# Reading a minibinder's interface with thioredoxin

Our target is a thioredoxin from Halobacteria, one of a family of small proteins that reduce disulfide bonds. The site we are looking at is made largely of loops, bordered by helices and a little strand.

Here is the target: MATDTASGAGTASTNEPLHVDGQSQLDEVVAENDVVLTDFYADWCGPCQMLEPTVETLAAETDATVAKVDVDANQQLASAYGVQGVPTLILFADGEQVEEVVGLQGEDQLRTLIETYTE

And here is our starting design, an 80-residue minibinder: SEAEREIERLERKEAIVDQYIEPVDAPQIFLFIFHEKNKDKLSPEEKRLYNRAMKELKKISVFLQRIRAFLMNKREALAQ

Co-folded model of the target and the binder:
């Protein structure tokens, strides 16, 4: 039985950003996790690439679940949250949007936002 | 076809918009890196200038991104 291999390896998603496709998956992530930081990005966006190691660090070091949404593949989802440009970070706590950050933001500021809502 | 010609025209316009986005993104990245490395050394006036500059660059970036999205959506509708 290889169940222990599949179980152990599958939890890496809590310590790494999740790539989310579609409203249903984002709704599920937001509903199932106490704090979710959602990074709306695009491949052509330089500031988005600059932010990538920051969101990876926050996923590994905080209790927030980090979701990444490619806006070119998820135009309707981005529109539903009023995302007009990338990067845009939306923080969800207990299933509700509680913060929006447009553009580059430092790791310390994002960590402080997350820590306000964890616990 | 006429649709294919319009799709190509829109693709060219998207590429032009991308050429304007990069010059706006680069100074945002430079200012961000400079600010993060030097934030304990910046005067209150320098911090206010940084915040003002970043705010304006972000506004321009969002404007260009909205144009890009409009062109892309129009092209994709024609490709259906």
């Amino acid at each position: 039985m290889a169940t222990d291999t599949a179980s152990g390896a599958g939890t890496a998603s809590t310590n790494e950003p999740l790539h989310v496709d579609g409203q249903s998956q984002l709704d599920e992530v937001v509903a199932e996790n106490d704090v979710v930081l959602t990074d709306f990005y695009a491949d052509w966006c330089g500031p988005c690439q600059m932010l990538e190691p920051t969101v990876e660090t926050l996923a590994a070091e905080t209790d927030a679940t980090v979701a990444k949404v490619d806006v070119d593949a998820n135009q309707q989802l981005a529109s539903a949250y009023g995302v007009q440009g990338v990067p845009t970070l939306i923080l969800f706590a207990d299933g509700e949007q509680v913060e929006e950050v447009v553009g580059l933001q430092g790791e310390d500021q994002l960590r402080t936002l997350i820590e306000t809502y964890t616990e | 076809s006429e649709a294919e010609r319009e799709i190509e025209r829109l693709e060219r316009k998207e590429a032009i918009v991308d050429q304007y986005i990069e010059p706006v993104d680069a100074p945002q990245i430079f200012l961000f890196i400079f600010h993060e490395k030097n934030k304990d050394k910046l005067s209150p006036e320098e911090k206010r200038l940084y915040n003002r500059a970043m705010k304006e660059l972000k506004k321009i970036s969002v404007f260009l991104q909205r144009i890009r999205a409009f062109l892309m959506n129009k092209r994709e509708a024609l490709a259906q």

On the binder's first helix, D25, I29 and I33 cover the patch around target P47 and M50. Binder F32 reaches the target's L104 loop, and binder K39 forms a salt bridge with target D108. The second helix runs past target V102, the Q84 loop and W44.

Keep in mind that every structure and binding change here is a computer's prediction, with no measurement behind it.

## Around target W44 and Q75

We begin on the first helix with D to L at position 18, where the aspartate has no lasting contact with the target. Predicted binding is greatly reduced. The binder can no longer be placed reliably, and the contacts do not tell us why.

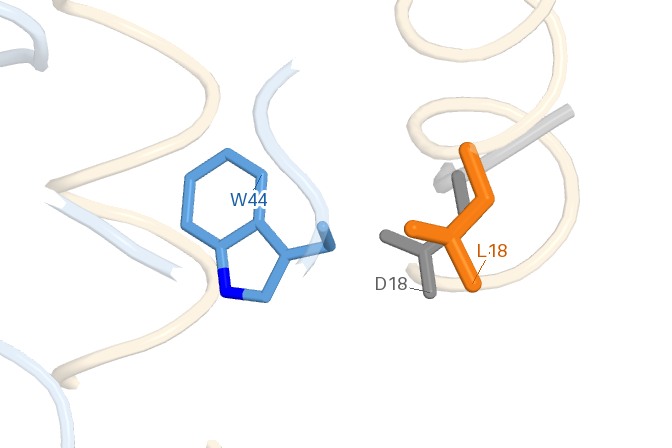
D to L at position 18, overlaid on the earlier pose near target W44, with the old side chain gray, the new one orange and the target blue. Each close-up shows one of several predicted models, with close polar atoms joined by dashes; a bond that most other predictions lack is treated as absent in the text.

Our next step is M to A at position 72, on the second helix, where methionine grazes target D72 and Q75. Predicted binding is essentially unchanged. Alanine gives up those contacts, which probably contribute little. We keep the starting design.

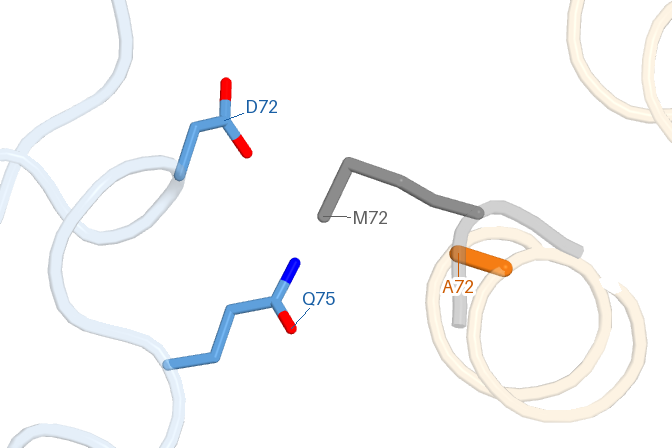
M to A at binder position 72, with target D72 and Q75.

Now take I to L at position 21, a first-helix isoleucine with no regular partner on the target. Predicted affinity increases. Leucine rests against target W44, probably because moving the branch farther along the side chain lets it meet the indole ring. This becomes the best design so far.

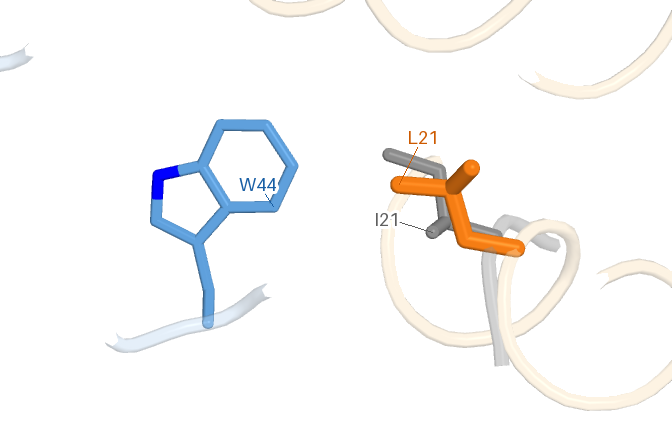
I to L at position 21, beside target W44.

## From the M50 patch back to W44

Three first-helix mutations come together here: I to V at position 29, F to Y at position 32 and K to H at position 39. The isoleucine covers target G46, P47 and M50, the phenylalanine lies along L104 to G106, and the lysine pairs with D108. The variant ranks lower. On the target, valine loses G46, tyrosine trades Q105 and G106 for M50, and histidine hardly reaches D108. Reduced packing or the lost salt bridge could be responsible, but we cannot separate them.

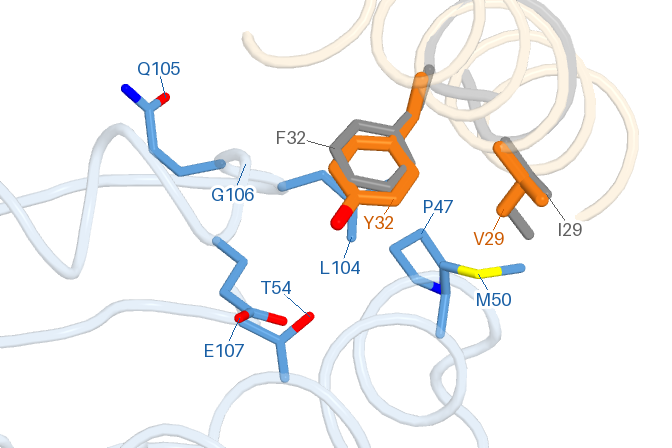
F to Y at position 32 and I to V at position 29, with target P47, M50 and the L104 loop.

What about R to I at position 68? This second-helix arginine lies against target W44. Predicted affinity decreases. Isoleucine makes no lasting contact, and binder M72 leaves target Q75, although binder K58 gains packing against target L104. A long arginine with a flat, positive tip likely suits the tryptophan ring better than a short, branched side chain does.

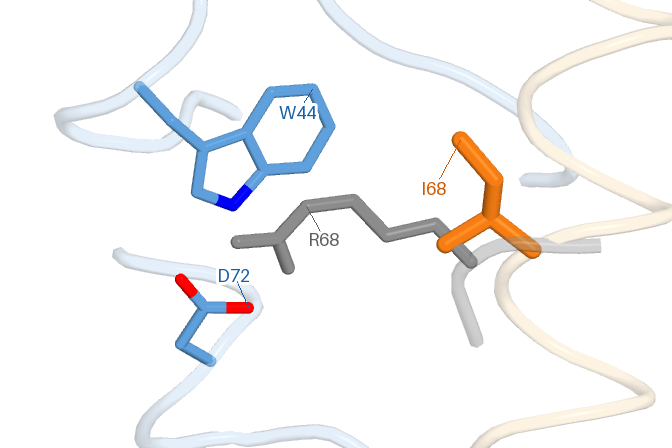
R to I at position 68, with target W44 and D72.

We return to D to L at position 18, with binder L21 now in place and the aspartate still lacking a steady partner. The design ranks far lower. Again no dependable pose emerges, so the leucine at position 21 does not compensate.

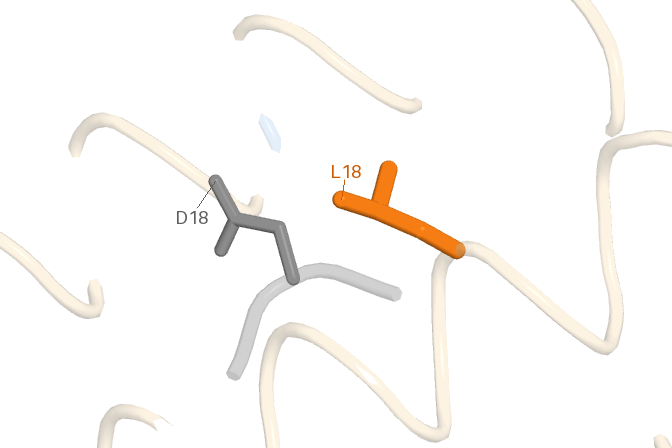
D to L at position 18, overlaid on the earlier pose.

Next comes K to R at position 41, a first-helix lysine outside the interface. The ranking stays about level. Arginine keeps the charge and also stays off the target, which probably explains it. We retain lysine.

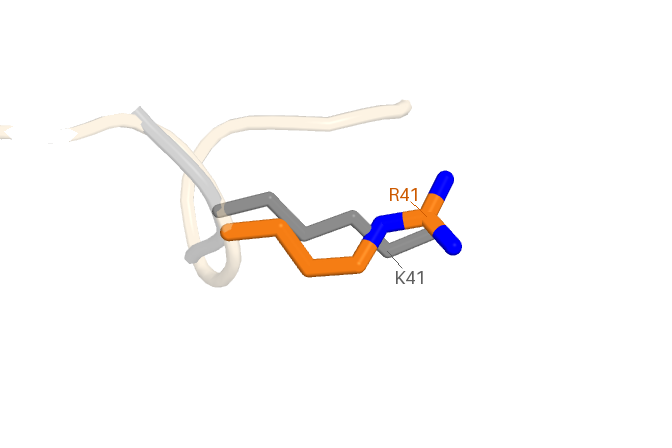
K to R at binder position 41.

## The Q84 loop and the W44 flank

On the second helix, we combine K to T at position 58, Q to Y at position 65 and N to D at position 73. The lysine hydrogen-bonds to the backbone of target V102 and L104 and lies against V102 and G103. The glutamine bonds to the backbone of target V86 while touching W44 and G85, and the asparagine brushes target Q75.

Predicted binding is sharply reduced. Threonine keeps only packing with target V102, and aspartate still brushes Q75. Tyrosine spreads across target W44 and Q84 to V86, but without the hydrogen bond, and binder M72 picks up target D72. The added packing may be poor compensation for the lost backbone bonds, though no single mutation can take the blame.

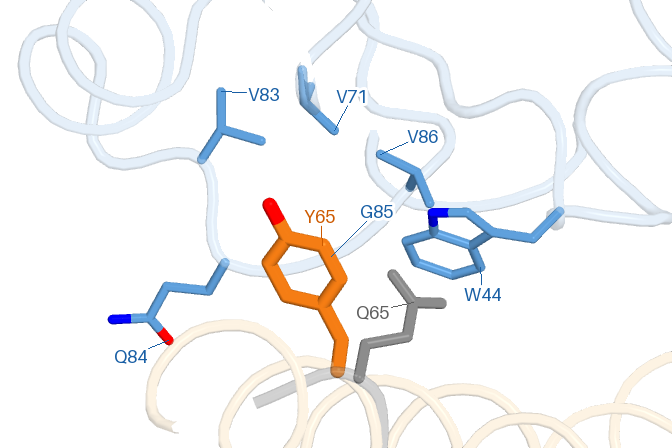
Q to Y at position 65, with target W44 and V83 to V86.

Now consider L to F at position 21, E to V at position 36 and E to A at position 76. The leucine sits against target W44, while the glutamates, one on each helix, skim target G106 and Q75 respectively. This combination ranks much worse. With no trustworthy pose, we can only suggest that phenylalanine crowds the tryptophan, or that removing the charges is costly.

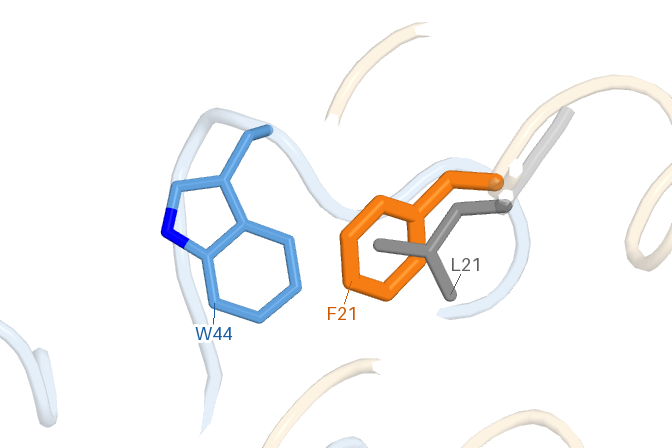
L to F at position 21, overlaid on the earlier pose beside target W44.

## Between P47 and the L104 loop

This step is Q to M at position 28, where the first helix lightly touches target P47 and L104. Predicted affinity hardly moves. Methionine makes the same glancing contacts, apparently too peripheral for its hydrophobicity to help, and glutamine stays.

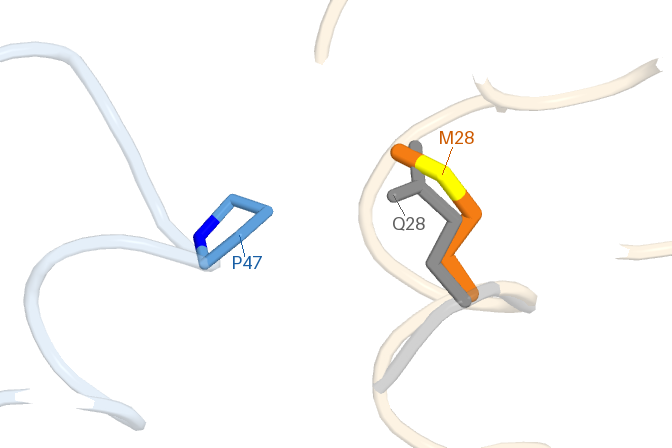
Q to M at position 28, near target P47.

One turn along, we have F to T at position 32, replacing the ring that lies along target L104, Q105 and G106. Predicted binding is about unchanged. Threonine touches target M50 and L104, and its neighbours adjust. Binder I29 trades target G46 for L104, and binder E36 meets target G106 but approaches the like charge of D108. Binder L21 and M72 lose target W44 and Q75 respectively. These gains and losses may cancel, and we keep phenylalanine.

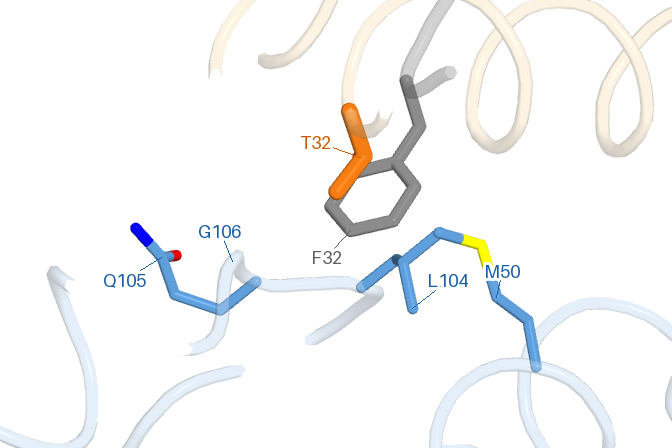
F to T at position 32, with target M50 and L104 to G106.

## Across both binder helices

Here we have L to G at position 21, I to S at position 33 and R to H at position 66. The original residues rest on target W44, M50 and Q84, respectively. Predicted affinity decreases steeply, and the binder's placement becomes uncertain. Stripping away hydrophobic side chains is a plausible cause, and glycine may also loosen the helix, but the effects are entangled.

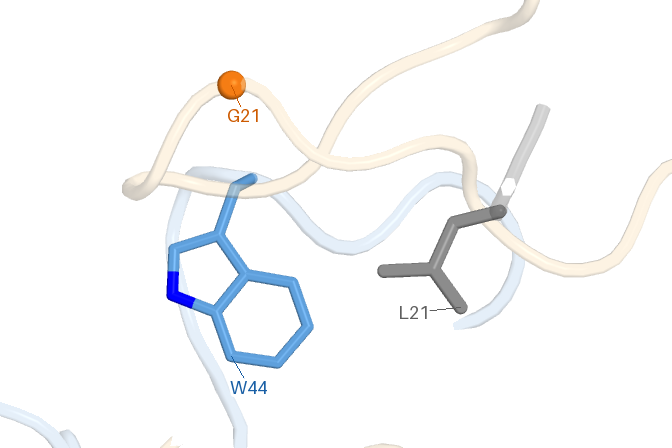
L to G at position 21, overlaid on the earlier pose near target W44.

The next step joins K to L at position 58, R to K at position 66 and M to A at position 72. The old lysine sits on target V102 and G103 and bonds to the backbone of V102 and L104. The arginine touches target Q84, and the methionine touches Q75.

Predicted binding is improved. Leucine lies against target V102 and G103 without the hydrogen bonds, the new lysine keeps Q84, and alanine lets go of Q75. Perhaps leucine covers this stretch without the cost of partly burying a charge. The alanine made little difference on its own earlier, which points toward the other two mutations without isolating either. We carry all three into the best design so far.

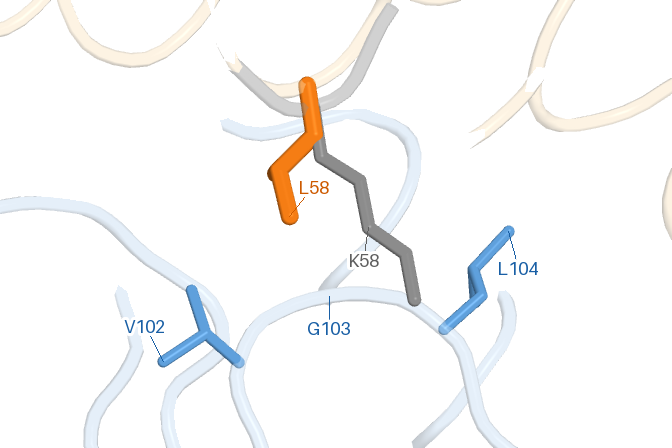
K to L at position 58, with target V102, G103 and L104.

## The margins of the interface

Now we combine D to L at position 18 with two second-helix mutations, A to S at position 69 and F to Y at position 70. None of the old residues consistently touches the target. The variant ranks far worse and has no reliable pose. Given its earlier behaviour, the leucine is our likeliest suspect.

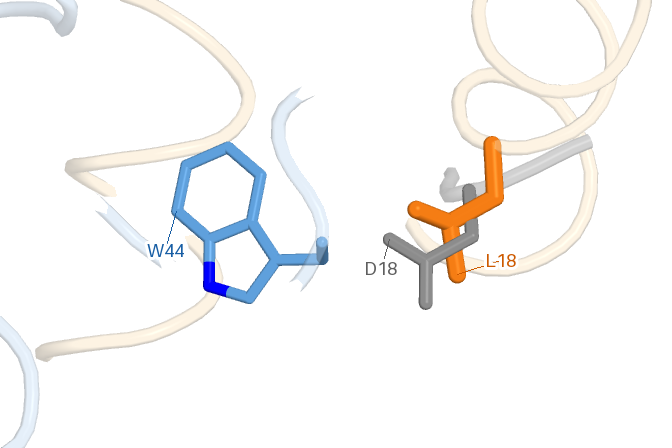
D to L at position 18 in the combined variant, overlaid on the earlier pose near target W44.

Then comes D to L at position 18 alone, with the aspartate still making no steady contact. We see a large decrease in predicted affinity, and placement is again unresolved. So this mutation is sufficient for the loss in the updated design too.

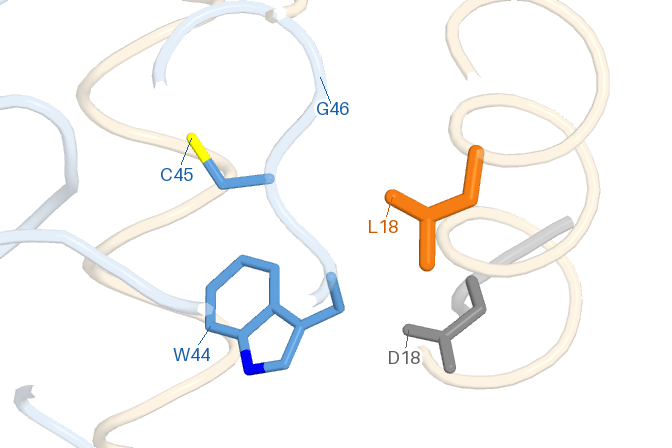
D to L at position 18, overlaid on the earlier pose with target W44, C45 and G46.

Over on the second helix, N to R at position 73 replaces an asparagine that just reaches target Q75. The two designs rank about equally. Arginine drops that faint contact, which seems dispensable, and we stay with asparagine.

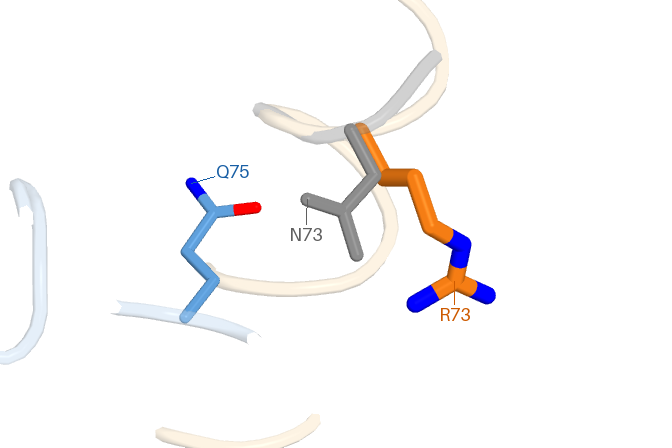
N to R at position 73, near target Q75.

Now put together D to L at position 18, A to S at position 69 and N to R at position 73. Of the old residues, only the asparagine even grazes the target, at Q75. Predicted binding is greatly reduced. This time we get a shifted pose, in which none of the new side chains holds a contact and binder L58 loses target G103. The leucine at position 18 is again the probable cause, by some indirect route.

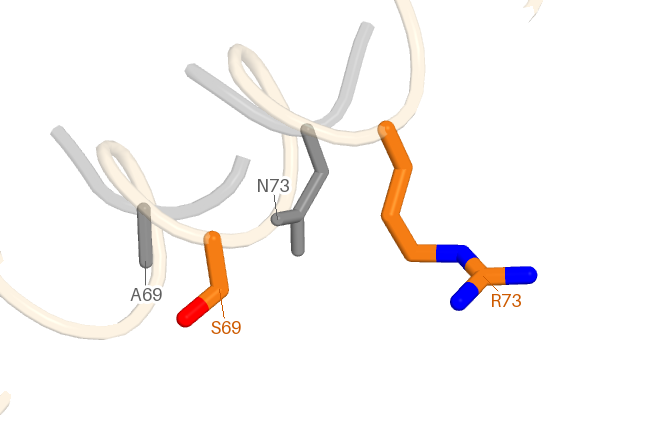
N to R at position 73 and A to S at position 69, with the old binder overlaid on the new pose.

## The interface as a whole

Our best design overall carries I to L at position 21, K to L at position 58, R to K at position 66 and M to A at position 72. It ranks far higher than the start, and its interface is predicted with confidence.

Here is its sequence: SEAEREIERLERKEAIVDQYLEPVDAPQIFLFIFHEKNKDKLSPEEKRLYNRAMKELLKISVFLQKIRAFLANKREALAQ

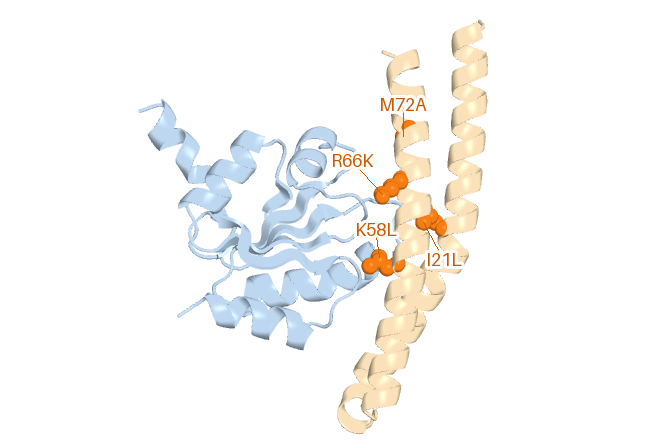
The final complex, with the target pale blue, the binder pale orange and side chains that differ from the start as orange spheres.

So what does this thioredoxin want? The predictions favor surrounding target W44 with the binder's L21, a long R68, and Q65, whose amide also bonds to the backbone of target V86. They favor keeping hydrophobic I29 and I33 over target M50, D25 against target P47, and a positive K39 opposite target D108, although none of these four is tested alone. In the favored combination, binder L58 gives nonpolar cover to target V102 and G103, while binder V62 and K66 meet target Q84.

The predictions leave some freedom at binder positions 28, 41, 72 and 73, and position 32 accepts threonine in place of its ring. They argue against isoleucine at 68 and against the combinations that put glycine or phenylalanine at 21, or tyrosine at 65. Most consistently, they favor aspartate over leucine at binder position 18, even though that aspartate has no steady contact with the target.